# Side-chain substitutions in a minibinder against a helical decarboxylase surface

A helical surface that mixes small and aliphatic residues with long, charged ones poses a chemical problem: a binder must cover the nonpolar patches without stranding the neighbouring charges away from water. The site considered here belongs to 2-oxo-4-hydroxy-4-carboxy-5-ureidoimidazoline decarboxylase from Actinomycetes, and the binder is a three-helix protein of 63 residues. All structures and outcomes are computed, with no laboratory measurement behind them.

Target sequence: MIDTRTPEARERLSAALGIARWVAEVADGGPYATVDELVAAGEQAAAGLTDAELDEAVGHHPRIGERSEGDGDGSRLSAGEQAGLGPREEGVDAALARGNEVYEGRFGRVFLIRAAGRSRQEVLDELQRRLKNDDEAEAAEAKEQLRQIAALRIAALFEEA

Starting binder: GEAEVAKLIKGFTDRGVTIYINFLQEVLRENPDMDPEERRENELELRMFKAARERRRRERGQQ

Co-folded model of the target and the binder:
């Protein structure tokens, strides 16, 4: 049983997705028999993310290629999520930095993508494609990436014993 | 196509246009084996953004 109504569990949920409404909804829906049930509850609660909730969540995510400071769960999760990108590549990293700057100027937020399972080149390809979205389409894609990131973080935070 | 790129340009600040030109140049430089259609699309965007940068510079210089 996973008791999500403890202060420790709520902090873990906040590290998975920094949205107060979502944390409350998922936490109050517990306890859960399995991590898979917790992940499913998290996905259900995130199905209707609003633009305001997207903005709320963004402050908890570093840019791709940036190191998060601190020793908290959010810092460890960010480093682990970007480790799957592989070694730094000078030319690709330069393009990512430029693309991140363009993205932030266009959309007013950091570029959000589920980096786990993607190479640096695949992230760059997605950034280039998403730079061409209009605001509504891009907000919808960013919300989907947040949902995927949250699912991975729940699994990481609650399956570790 | 050109109509889509023209719409895209309208969403960019003057600084954003310059940074996007640099971004496209990096993408082209880093992918010499890029699919030919994808290369043509990137080169079209690059040409049109460069033209937009020059147009915006002239408009500022006339003020």
């Amino acid at each position: 049983m996973i008791d999500t109504r403890t202060p420790e569990a709520r902090e873990r949920l906040s590290a998975a997705l920094g949205i107060a409404r979502w944390v409350a909804e998922v936490a109050d829906g517990g306890p859960y028999a399995t991590v898979d049930e917790l992940v499913a509850a998290g996905e259900q609660a995130a199905a209707g993310l609003t633009d305001a909730e997207l903005d709320e969540a963004v402050g908890h995510h570093p840019r791709i290629g940036e190191r998060s400071e601190g020793d908290g769960d959010g810092s460890r999760l960010s480093a682990g999520e970007q480790a799957g990108l592989g070694p730094r590549e000078e030319g690709v990293d330069a393009a990512l930095a430029r693309g991140n700057e363009v993205y932030e100027g266009r959309f007013g937020r950091v570029f959000l993508i589920r980096a786990a399972g993607r190479s640096r080149q695949e992230v760059l390809d997605e950034l280039q494609r998403r730079l061409k979205n209009d605001d509504e389409a891009e907000a919808a894609e960013a919300k989907e990436q947040l949902r995927q990131i949250a699912a991975l973080r729940i699994a990481a935070l609650f399956e570790e014993a | 196509g050109e109509a889509e790129v023209a719409k895209l340009i309208k969403g960019f600040t003057d600084r954003g246009v310059t940074i996007y030109i640099n971004f496209l140049q990096e993408v082209l430089r880093e992918n010499p084996d890029m699919d030919p259609e994808e290369r043509r699309e990137n080169e079209l965007e690059l040409r049109m953004f460069k033209a937009a940068r020059e147009r915006r510079r002239r408009e500022r210089g006339q003020q």

Each variant is made from, and compared with, the incumbent, the best design so far. Residues belong to the binder unless identified as the target's.

## L8Y

L8, in helix 1, rests against target K132. Tyrosine here is predicted to weaken binding. No reliable pose emerges, so the cause remains open, and the starting design stays the incumbent.

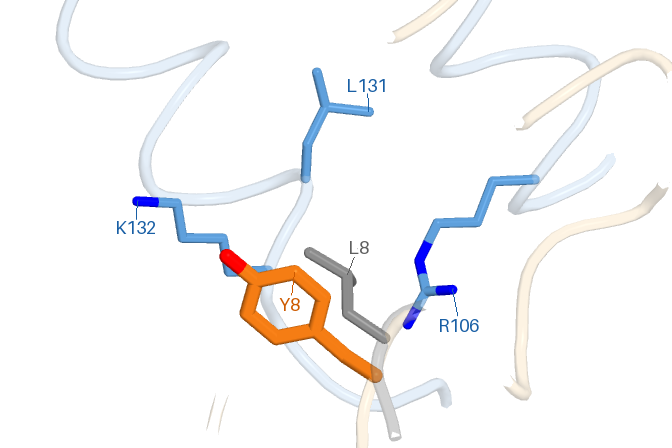
L8Y beside target R106, L131 and K132, with the old side chain gray, the new one orange and target residues blue. Dashes in these pictures mark polar contacts in a single prediction; only those that persist from model to model count as bonds in the text.

## E41Q

E41, in helix 3, makes no lasting contact with the target. The computed effect of E41Q is roughly neutral, and it is not kept. The variant's placement is uncertain, but the charge appears dispensable.

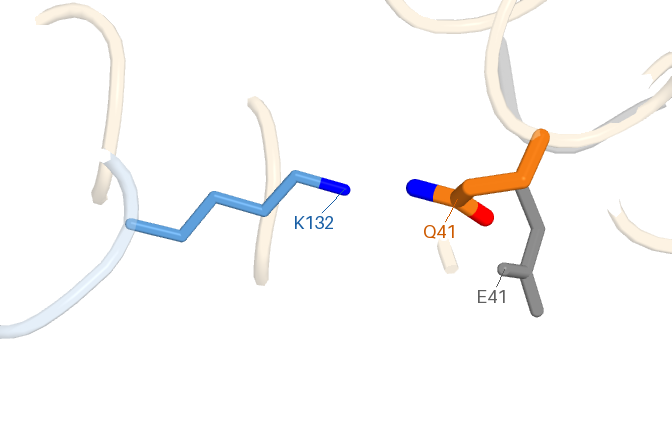
E41Q, shown with target K132.

## E38S

E38, also in helix 3, only grazes target Q128. Modelling suggests that serine leaves binding about the same. S38 has no steady partner, so little seems to be gained or lost, and glutamate stays.

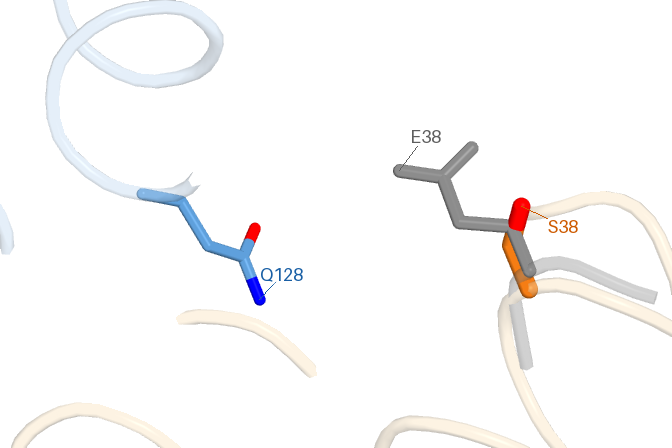
E38S, shown with target Q128.

## Y20V

Y20, in helix 2, lies against target V102. The predicted effect of Y20V is a reduction in binding. The variant cannot be placed reliably; a small, β-branched residue may fill the space poorly or destabilize the helix.

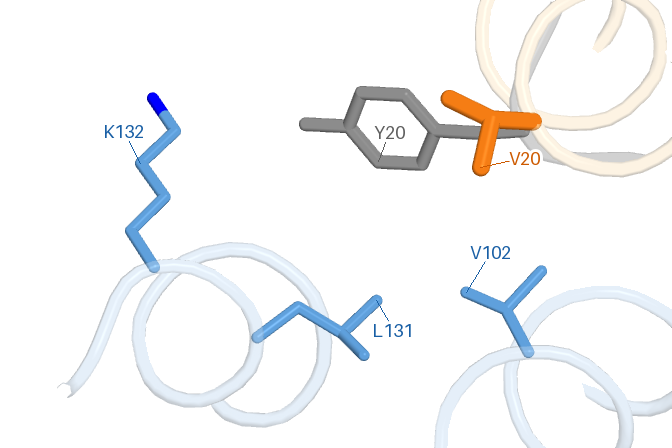
Y20V with target V102, L131 and K132.

## R15Y

R15, in helix 2, forms a salt bridge with target E101. Tyrosine is predicted to strengthen binding, and this variant becomes the incumbent. Y15 both hydrogen-bonds to that glutamate and packs against it, which may be worth more than an ion pair competing with water.

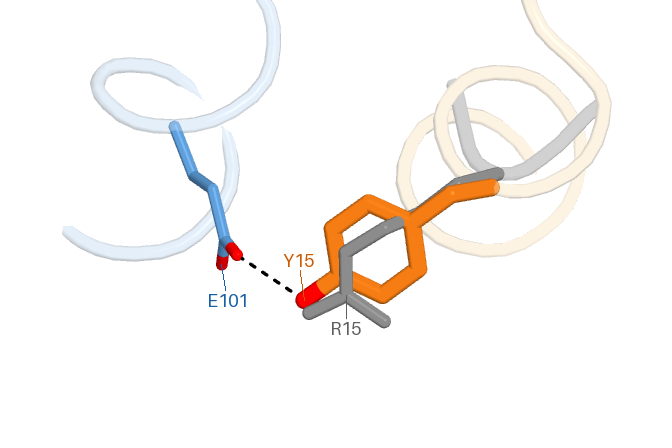
R15Y beside target E101.

## E26F

E26, further along helix 2, contacts target A95. The computed effect of phenylalanine is strongly unfavorable. No dependable pose results, but the ring may be too bulky to sit so near the target helix.

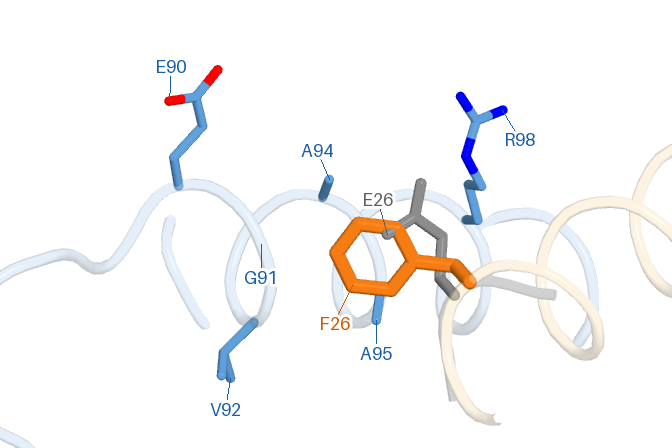
E26F laid onto the earlier design's pose, near target G91, A94, A95 and R98.

## I19L

I19, in helix 2, packs against target E101 and V102. The modelled complex suggests that leucine tightens binding greatly, and I19L joins R15Y in the incumbent.

L19 keeps both partners, and E26 now reaches target A94. Meanwhile Y15 loses its contacts with target E101, and Y20 eases away from target V102. Leucine branches further from the backbone and suits a helix better, so it may let helix 2 seat more favorably. The contacts alone do not explain so large a gain.

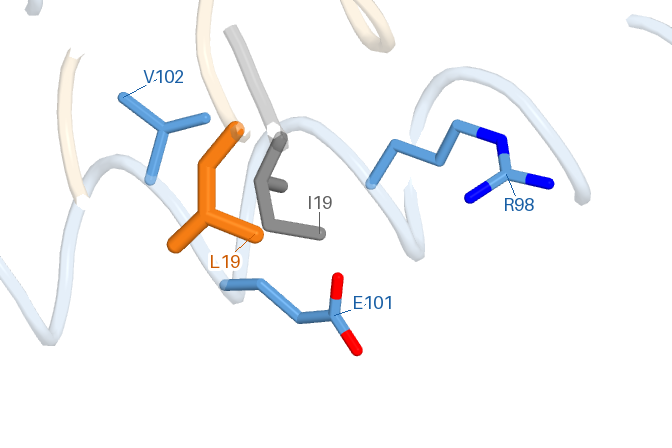
I19L with target R98, E101 and V102.

## L8Q

L8Q places a polar amide where leucine meets target K132. The predicted effect is a large reduction in binding. Q8 only brushes the lysine, suggesting that leucine's nonpolar packing along that side chain matters.

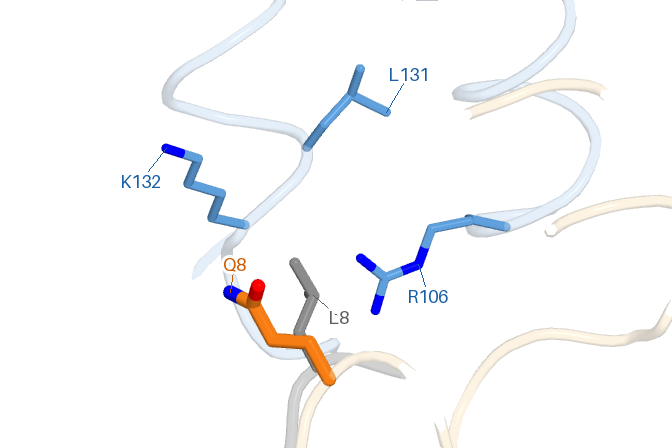
L8Q with target R106, L131 and K132.

## F23L/L24I

In helix 2, F23 contacts target A95, R98, G99, L124, Q128 and L131, while L24 skims target Q128. Together, F23L and L24I are predicted to weaken binding sharply.

L23 retains target A95, R98 and G99 and adds V102, but no longer reaches L124, Q128 or L131. Added packing by N22 on target R98, and by V27 on target L124 and Q128, does not compensate. Loss of the bridging ring is the likely cause, although the two mutations are not separated.

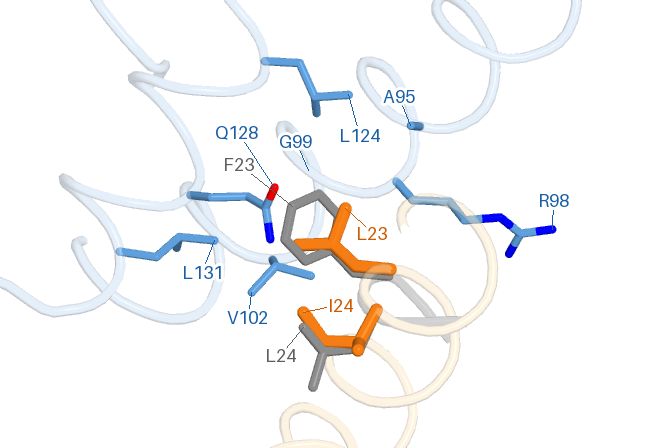
F23L/L24I among target A95, R98, G99, V102, L124, Q128 and L131.

## A6E

A6, in helix 1, has no steady partner on the target. The computed effect of glutamate is essentially neutral. E6 finds no partner either, as expected outside the interface, and the incumbent stands.

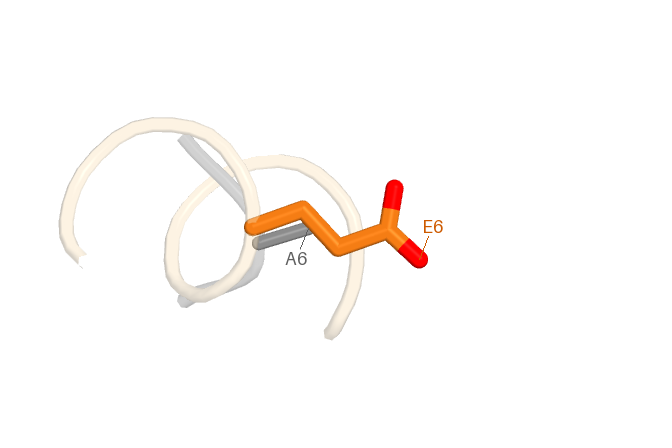
A6E, with no target residue near enough to draw.

## F23L/E30R

This pair alters F23, which spans the site, and E30, which touches target G91 from helix 2. Modelling suggests that it loosens binding greatly. There is no trustworthy pose. Removal of the ring is again a plausible cause, but the charge reversal may contribute.

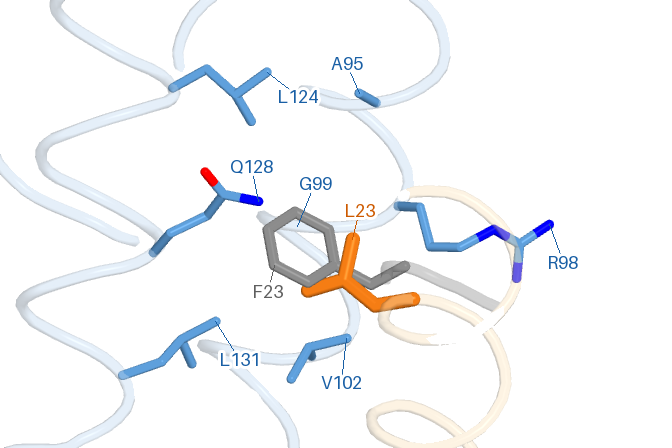
F23L with target A95, R98, G99, V102, L124, Q128 and L131.

## L8I/F12D

L8 contacts target K132, and F12, in the loop after helix 1, covers target V102 and R106. The predicted effect of L8I/F12D is a large reduction in binding. The complex is left unresolved. Aspartate would cover a valine poorly, though the loss cannot be assigned to either mutation.

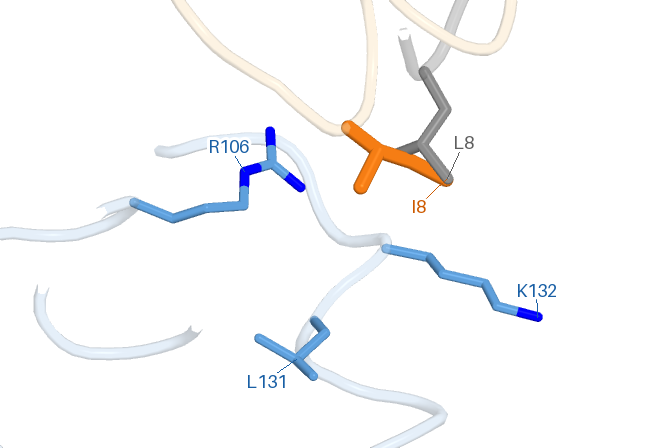
L8I laid onto the earlier design's pose, with target R106, L131 and K132.

## L8Y on the R15Y/I19L background

Tyrosine again replaces the leucine lying against target K132, and is predicted to weaken binding. Y8 packs against target R106 and K132 and hydrogen-bonds to target R106 and the L131 backbone. F23 gains contact with target V102, but F12 loses it. The larger residue may disturb F12, at a cost the new hydrogen bonds do not repay.

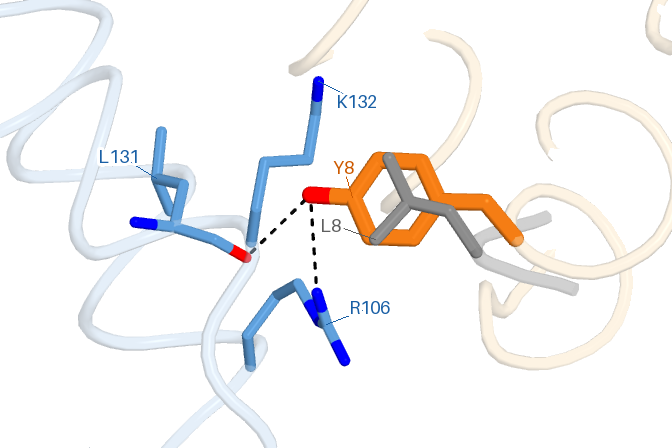
L8Y with target R106, L131 and K132.

## F12I

F12I substitutes a branched aliphatic group for the ring on target V102 and R106. The computed effect is strongly unfavorable. No reliable pose is available, but hydrophobicity alone appears insufficient here.

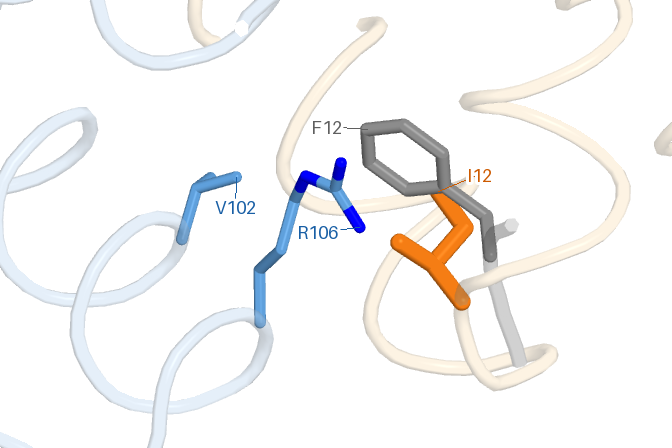
F12I beside target V102 and R106.

## F12W

F12W enlarges the ring that meets target V102 and R106. The modelled complex suggests much looser binding. W12 keeps the arginine but loses the valine, while Y20 settles against target L131. The indole probably cannot fit where the phenyl ring does.

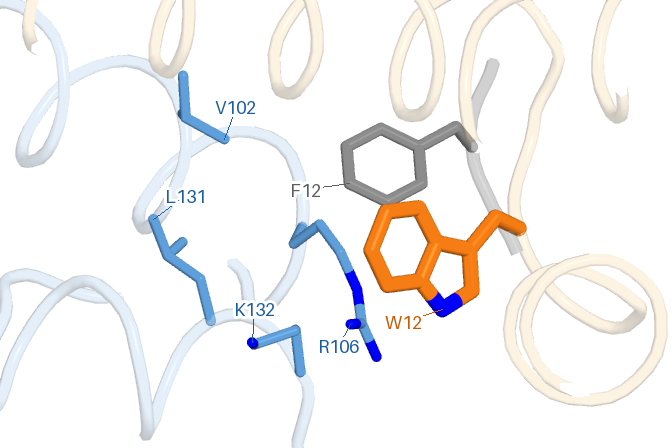
F12W with target V102, R106, L131 and K132.

## L8D/F23P

These mutations replace the leucine on target K132 and the ring lying between target A95 and L131. The predicted effect is a large reduction in binding. No credible pose remains. Either could be responsible, since aspartate removes nonpolar surface, and proline both removes the ring and tends to break helices.

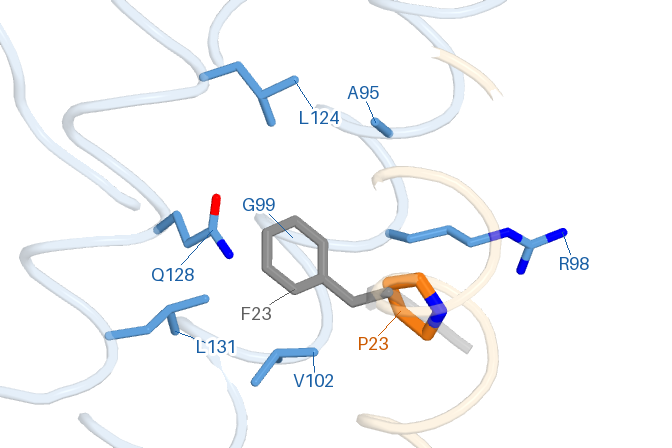
F23P laid onto the earlier design's pose, with target A95, R98, G99, V102, L124, Q128 and L131.

## F12L

Leucine replaces the phenylalanine covering target V102 and R106, and is predicted to weaken binding severely. Its contacts cannot be established. Read with the other substitutions here, the result suggests a need for a flat ring of phenylalanine's size.

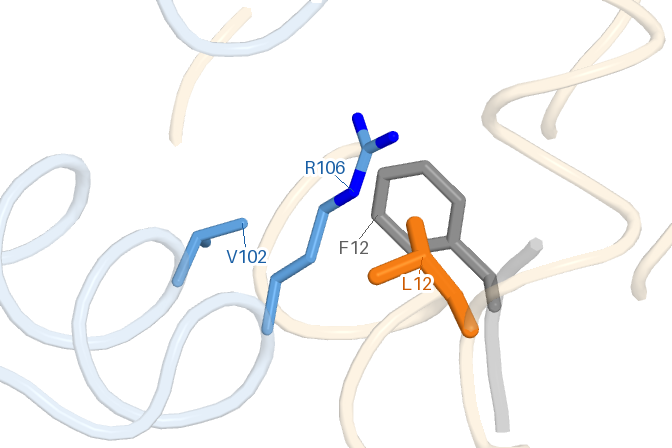
F12L beside target V102 and R106.

## Y20H

In the incumbent, Y20 only lightly touches target V102, L131 and K132. The computed effect of histidine is strongly unfavorable. H20 does pack against target V102, so the contacts do not explain the loss. As valine also fares poorly, tyrosine's bulk may support the binder's own fold.

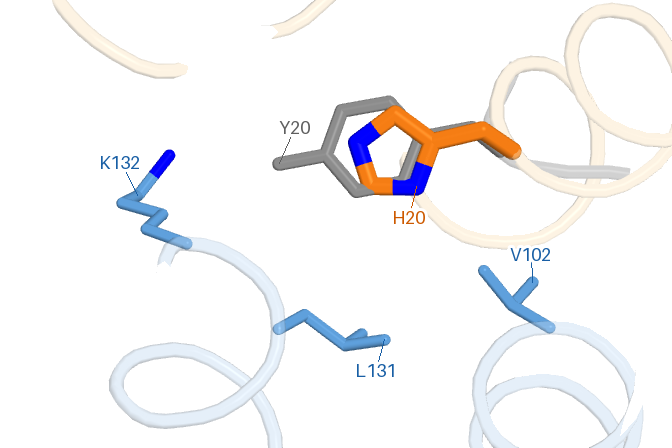
Y20H with target V102, L131 and K132.

## G11S/E26V

G11, at the end of helix 1, scarcely reaches target R106, and E26 rests on target A94 and A95. The modelled complex suggests that G11S/E26V tightens binding, and both mutations enter the incumbent.

S11 hydrogen-bonds to target R106, while V26 covers the same alanines with a compact, uncharged side chain. F23 gains target V102, and L19 loses target E101. Both substitutions make chemical sense, but neither is tested alone, so the gain belongs to the pair.

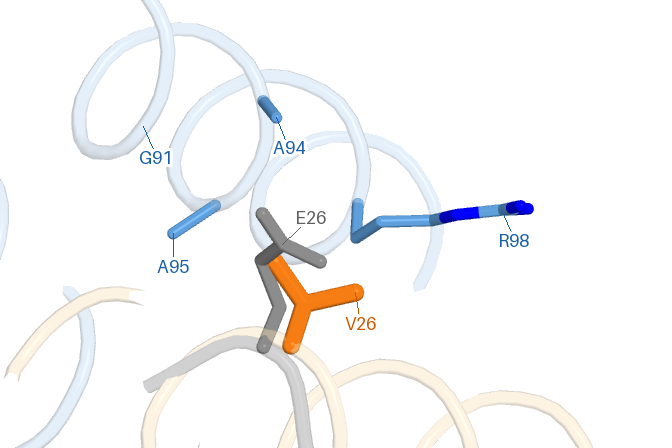
E26V with target G91, A94, A95 and R98.

## G11S/R15Y/I19L/E26V

The best design overall carries these four mutations. It ranks far above the start, and its interface is predicted with confidence.

Final binder: GEAEVAKLIKSFTDYGVTLYINFLQVVLRENPDMDPEERRENELELRMFKAARERRRRERGQQ

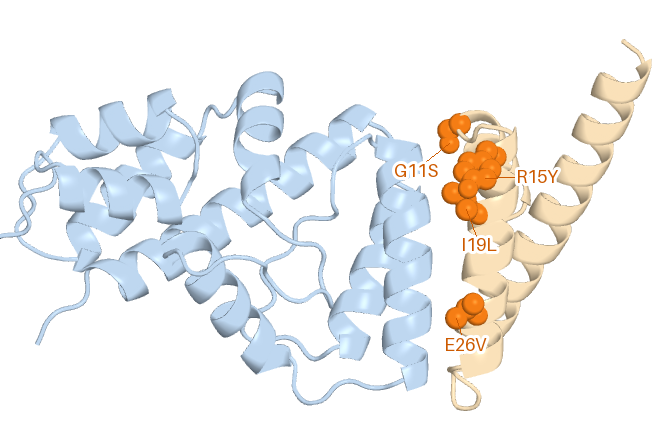
The final complex, with the target pale blue, the binder pale orange and side chains that differ from the start as orange spheres.

The predictions favor an interface carried by closely fitted nonpolar residues. Phenylalanine at 23 bridges the target's A95–V102 and L124–L131 stretches, and every variant lacking it fares far worse, although each carries a second mutation. Phenylalanine at 12 covers target V102 and R106, leucine at 8 lies along target K132, and leucine at 19 suits the surface at target V102 much better than isoleucine. Tyrosine is preferred at 15 and 20, for reasons the final contacts do not show.

Around this core, the models favor serine at 11, bonded to target R106, together with valine at 26 on the target's alanines. N42 and E45 keep their polar links to target Q128 and K132, though neither is varied, while the changes tried at 6, 38 and 41 matter little. The predictions argue against a bulky ring at 26, a polar or larger residue at 8, a smaller one at 20, and replacing either interface phenylalanine, even with another hydrophobic residue.